Scientist: The target is a methyl-accepting chemotaxis protein from Pseudomonas: MDSKERQLTELLGLTARTLTHLTASMTSMSFELLRSEDEVTRTAGRRMIDRMATISSGLDEHWRLIGDLTGVHLAQEQIETVTEIQLQRKTVAPIVS

The starting minibinder is: SRKAIENLATYVEVFVLQLELKAAAGDPEEQERLIDEIDEGFDRFKEQQRAVQEEIRRAARAR

The two are predicted to dock like this:
């Protein structure tokens, strides 16, 4: 329960964070496809963006479920949102470790 | 969990397919084949994601 459950939670968090970073990279690449002169390529880019929006909603559910496991799911979402707002207000972003 | 790792691996495959699609500019038959593979990859990823979420729900209930 203690050590293995903590390891599982950490692995799930790492995996979810990695998926989020991959989604950002794939979204950027999809915007490159939208700049193509080829209509088939532009259509593929739009379709990929739509698919990733669905995955992004699934990732939000992932974070919520991880929060249920740890008891901090609402605070985590609020912390991320507040952190983005606070970074905008403070102008100098703290280094994320 | 092995399911979480497989889910990530599938997403990496979709990422690689996207790179191939970008490289296939000017070859519409190759592009269409890659788009089909990408769609299949997204469908498989979504199915795996549900399995991972069910695993998390079960773990949370056991607490």
């Amino acid at each position: 329960m203690d050590s293995k459950e903590r390891q599982l939670t950490e692995l799930l968090g790492l995996t979810a964070r990695t998926l989020t970073h991959l989604t950002a990279s794939m979204t950027s690449m999809s915007f490159e496809l939208l700049r193509s002169e080829d209509e088939v390529t532009r259509t593929a880019g739009r379709r990929m963006i739509d698919r990733m929006a669905t995955i992004s909603s699934g990732l939000d559910e992932h974070w919520r479920l991880i929060g249920d496991l740890t008891g901090v799911h609402l605070a985590q979402e609020q912390i991320e949102t507040v952190t983005e707002i606070q970074l905008q207000r403070k102008t100098v972003a703290p280094i994320v470790s | 969990s092995r399911k979480a790792i497989e889910n990530l691996a599938t997403y990496v495959e979709v990422f690689v397919l996207q790179l191939e699609l970008k490289a296939a500019a000017g070859d519409p038959e190759e592009q269409e084949r890659l788009i089909d593979e990408i769609d299949e990859g997204f469908d498989r990823f979504k199915e795996q994601q549900r399995a991972v979420q069910e695993e998390i729900r079960r773990a949370a209930r056991a607490r």

All structures and binding effects discussed here are computed, not measured.

What happens with K46L and Q49D, in the binder's second helix?

Colleague: Predicted affinity is about the same, so neither is kept. L46 rests against target T54, which the lysine only grazed. D49 hydrogen-bonds to target H62, where the glutamine lay against G58 and H62. These differences may be small or may offset each other.

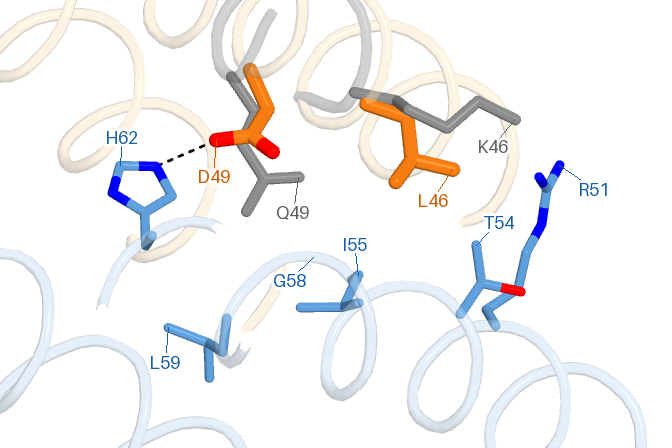
Q49D and K46L near target T54, G58 and H62, with old side chains gray, new ones orange and target residues blue. Here and below, any dashes link polar atoms that lie close in one sampled model; the text follows the consensus of the predictions, so the two can differ.

Scientist: What about Q18F in the first helix, with D39W in the second?

Colleague: Predicted affinity falls. The replacements remove Q18's hydrogen bonds to target S30 and the M26 backbone, and D39's salt bridges to target R47 and R51. The variant cannot be placed reliably, so lost polar contacts and added bulk are only possible causes.

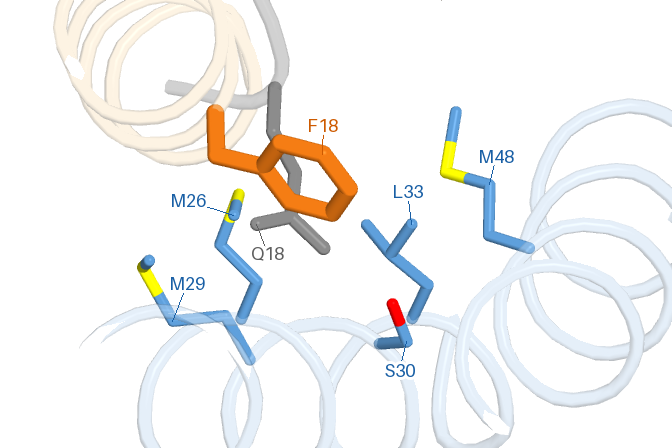
Q18F with target M26, M29, S30, L33 and M48.

Scientist: And V52Y alone, in the second helix?

Colleague: It lowers predicted affinity, and the starting sequence stays. The valine only brushes target L12 and H62. A tyrosine ring may be too large for that spot, though there is no dependable model of the complex to show it.

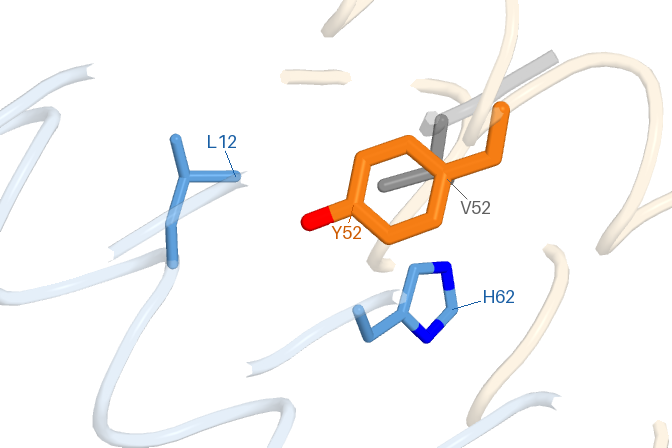
V52Y beside target L12 and H62.

Scientist: How do V14Y and Q18M fare together in the first helix?

Colleague: Predicted affinity rises, and this becomes the working design. Y14 keeps the valine's contact with target M26 and also reaches M48. M18 gives up the glutamine's hydrogen bonds but still lies against target M29 and M48. Extra nonpolar surface probably suits this methionine-rich patch, though the credit belongs to the pair.

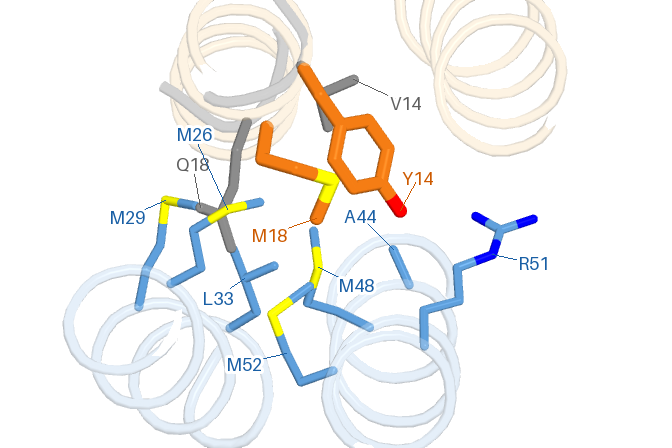
Q18M and V14Y among target M26, M29, M48 and M52.

Scientist: In the same helix, what do Y11W and Y14I do?

Colleague: They bring predicted affinity down. W11 retains the tyrosine's contacts, including a hydrogen bond to target T23, and adds target M52. I14 touches target M26 but no longer M48. That loss or the bulk of tryptophan could be responsible, but the contacts don't settle it.

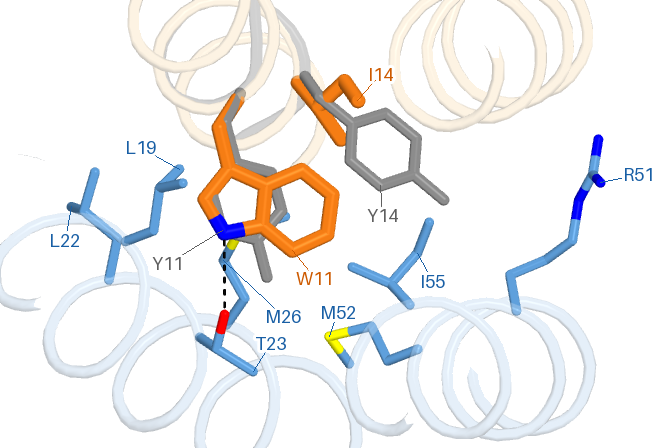
Y11W and Y14I with target L19, T23, M26, M52 and I55.

Scientist: Suppose Y11L is paired with Q31A, in the second helix?

Colleague: Predicted affinity falls. L11 stays against target L19, L22 and M26 but loses I55 and the hydrogen bond to T23. A31 cannot make the glutamine's hydrogen bonds to target D38 and T41, and scarcely reaches V40. Both sites lose polar contacts, so this variant alone cannot say which matters.

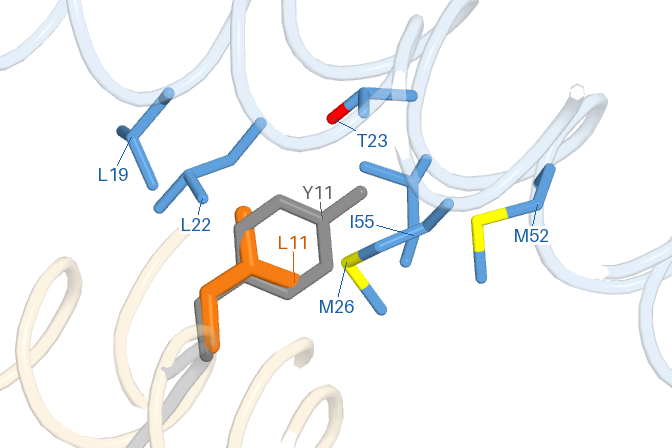
Y11L near target L19, L22, T23, M26 and I55.

Scientist: What comes of combining V12Y, Q31P and D39E?

Colleague: Predicted affinity falls sharply, and no trustworthy bound arrangement emerges. V12 had little contact with the target, whereas Q31 hydrogen-bonded to it and D39 paired with target R47 and R51. Proline may disturb the second helix, and the longer glutamate may misplace the charge, but both ideas are conjecture.

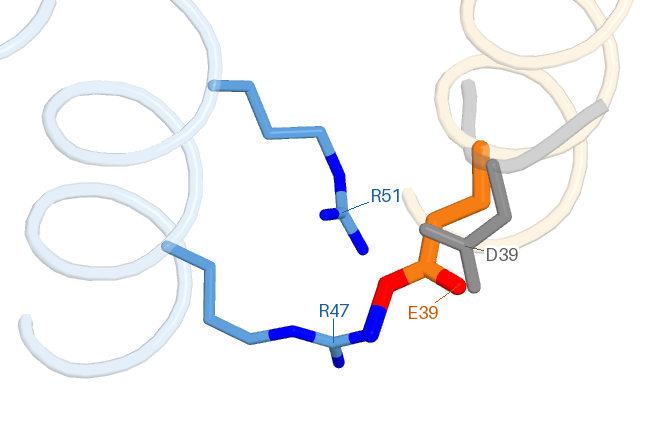
D39E beside target R47 and R51.

Scientist: How about L8V and L21Y, both in the first helix?

Colleague: Predicted affinity holds about level, so the working design is unchanged. V8 keeps target L19 and trades T18 for T15. Y21 reaches target L33, A44 and M48, where the leucine was hardly engaged. Meanwhile binder Y14 loses target M48 and binder Q31 loses target D38 and V40, which may cancel any gain.

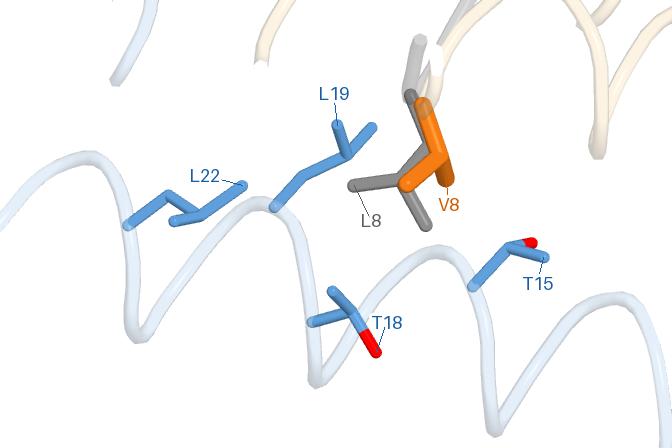
L8V with target T15, T18, L19 and L22.

Scientist: What if Y11L comes with L19M, farther along the first helix?

Colleague: Predicted affinity rises, and both are carried forward. L11 again sits against target L19, L22 and M26, while binder M19 meets target M29 as the leucine did. Nearby, binder M18 gains target M26 and binder I38 gains target M48, so the flexible methionine may help the surfaces settle together. The hydrogen bond to target T23 appears dispensable, which casts suspicion on Q31A in the earlier pairing.

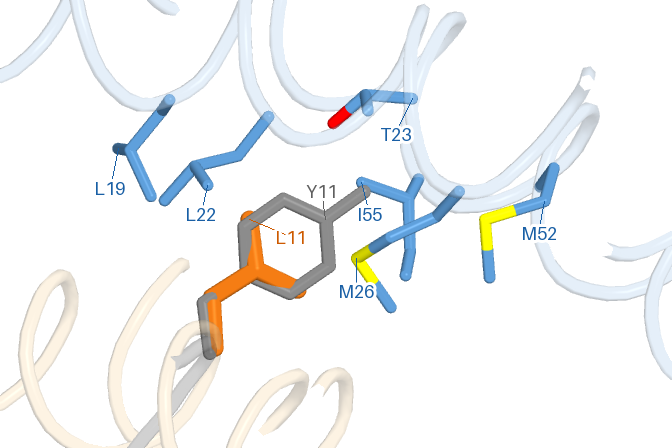
Y11L among target L19, L22, T23, M26, M52 and I55.

Scientist: What does Q49E do by itself?

Colleague: It raises predicted affinity and joins the working design. The glutamine lay against target G58, while the glutamate both rests on target H62 and hydrogen-bonds to it. A carboxylate is a good acceptor for a histidine ring's NH. Aspartate also made that bond, without a gain, so glutamate's length may help, although that variant differed elsewhere too.

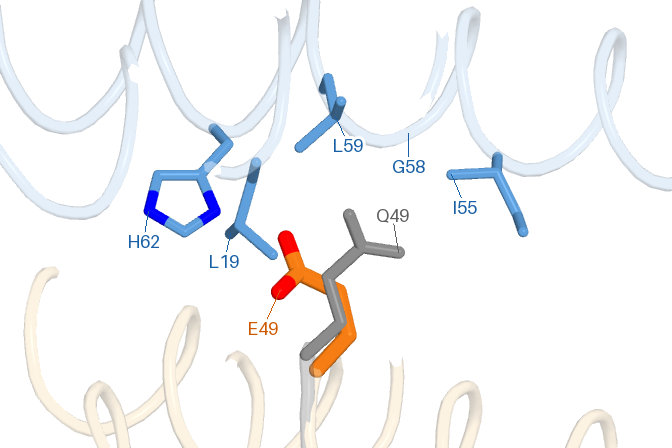
Q49E near target G58, L59 and H62.

Scientist: And D39E with I56A, both in the second helix?

Colleague: There is a large fall in predicted affinity, with the binder's placement left uncertain. I56 nestled among target L12, L65, I66 and L69, a hydrophobic cluster that alanine is probably too small to fill. D39E has now appeared in two steep falls, but never alone, so its share is unknown.

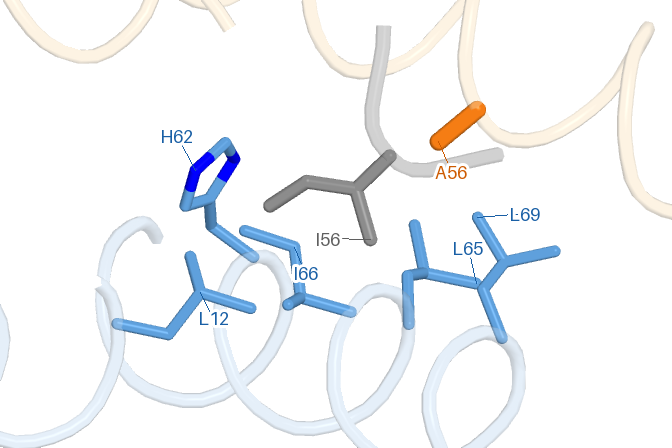
I56A with target L12, L65, I66 and L69.

Scientist: Back in the first helix, what about L11K and Y14Q?

Colleague: Predicted affinity falls steeply. L11 touched target L19, L22 and M26, and Y14 touched target M26, M48 and M52. The new contacts cannot be modelled reliably, but burying a charge and an amide among such oily side chains is likely to be costly.

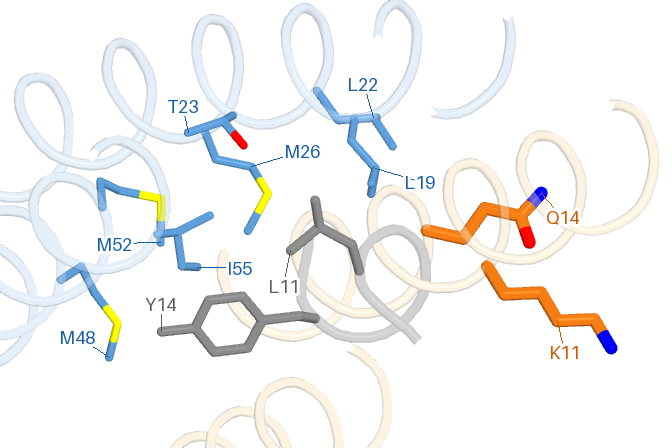
L11K and Y14Q, laid onto the earlier design's pose, near target L19, L22, M26, M48 and M52.

Scientist: How does the single replacement E49L turn out?

Colleague: Predicted affinity falls a long way. Leucine makes contact with target G58 and H62 but cannot hydrogen-bond to the histidine. As nothing else is replaced, this suggests that filling the space is not enough and that the site prefers a polar partner.

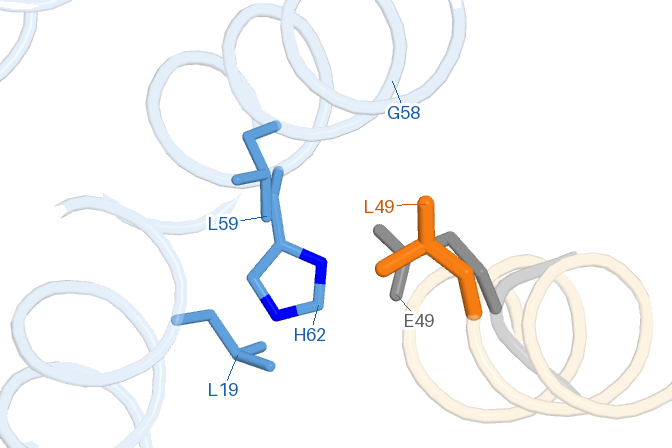
E49L beside target G58, L59 and H62.

Scientist: What about A60L, near the end of the second helix?

Colleague: Predicted affinity hardly moves, and alanine stays. The leucine keeps target L69 and adds D68, while binder I56 loses target I66. Nonpolar contact with an aspartate probably offers little.

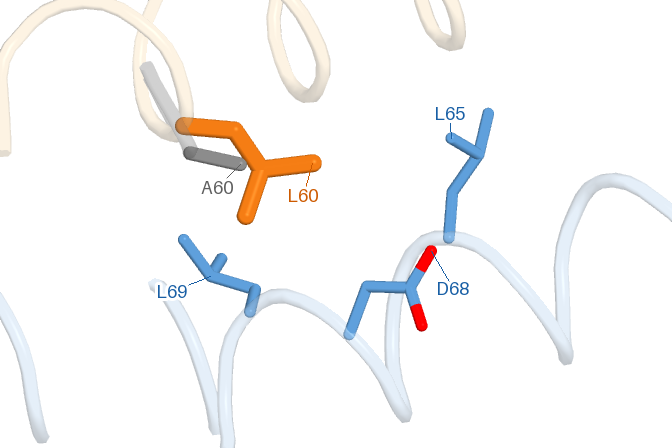
A60L with target L65, D68 and L69.

Scientist: And A60V together with F15M, in the first helix?

Colleague: That pair lowers predicted affinity greatly. M15 keeps target M26 and M29 but loses the ring's contact with S25. Binder M18 and I38 lose target M26 and M48 respectively, and the salt bridge from binder K22 to target E32 disappears. V60 touches the same residues as the tolerated leucine, so losing the rigid phenylalanine is the likelier cause, though it is not isolated.

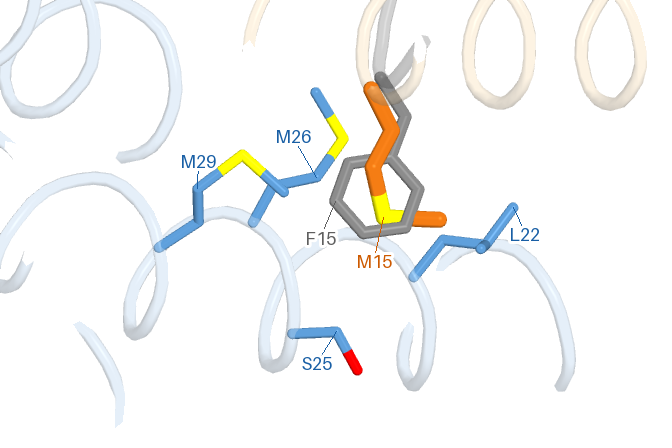
F15M among target L22, S25, M26 and M29.

Scientist: What happens with Y14V and K22R in the first helix, plus A59L in the second?

Colleague: Predicted affinity rises, and all three enter the working design. R22 preserves the lysine's salt bridge to target E32 and its contact with L33, and adds M29. L59 extends from target L69 to target L8. V14 touches only target M26, but binder F42 regains target M26 and M52, perhaps compensating for the missing tyrosine. Any of the three could contribute.

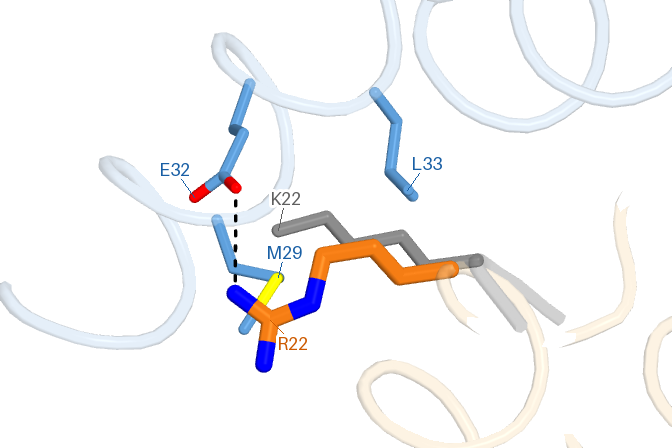
K22R near target M29, E32 and L33.

Scientist: What does R22Y do from there?

Colleague: Predicted affinity is essentially unchanged, so arginine stays. Tyrosine lies against target M29, E32 and L33 without forming a salt bridge. Its broad ring may make up for the lost charge pairing.

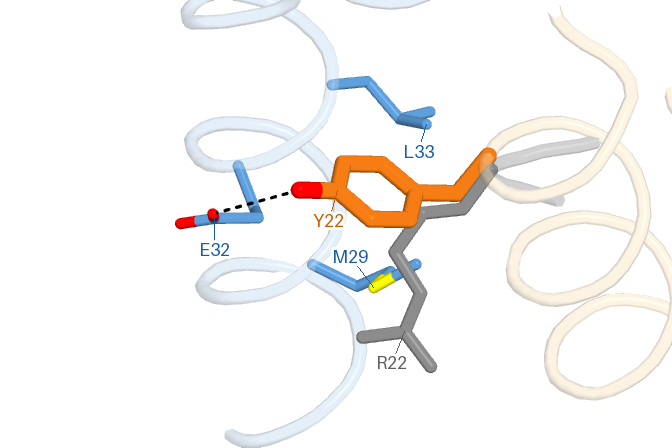
R22Y beside target M29, E32 and L33.

Scientist: Which design comes out best overall?

Colleague: The one carrying Y11L, Q18M, L19M, K22R, Q49E and A59L, with position 14 back at valine. Its predicted affinity is far above that of the start, and its interface is modelled with confidence: SRKAIENLATLVEVFVLMMELRAAAGDPEEQERLIDEIDEGFDRFKEQERAVQEEIRRLARAR

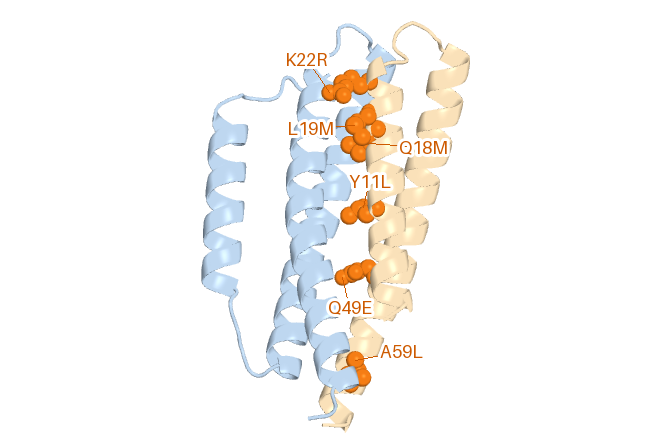
The whole final complex, with the target pale blue, the binder pale orange and side chains that differ from the start as orange spheres.

Scientist: So what does this target want from a binder?

Colleague: The predictions favor a nonpolar center, with binder L11, V14, F15, M18, M19 and F42 covering target L19, L22, M26, M29, M48 and M52. Binder I56 and L59 cover a second, leucine-rich patch around target L69.

Polar partners complete the interface. The clearest case is glutamate at binder position 49, facing target H62. Binder Q31 hydrogen-bonds to target D38 and T41, and binder D39 pairs with target R47 and R51, though neither is tested alone. Binder position 22 accepts arginine or tyrosine, both large enough to span target M29 and L33.

The predictions argue against leucine at binder position 49 and tyrosine at 52. With less certainty, because the replacements came in groups, they also discourage putting lysine and glutamine in the nonpolar center, removing the F15 ring, shrinking I56, or altering Q31 and D39.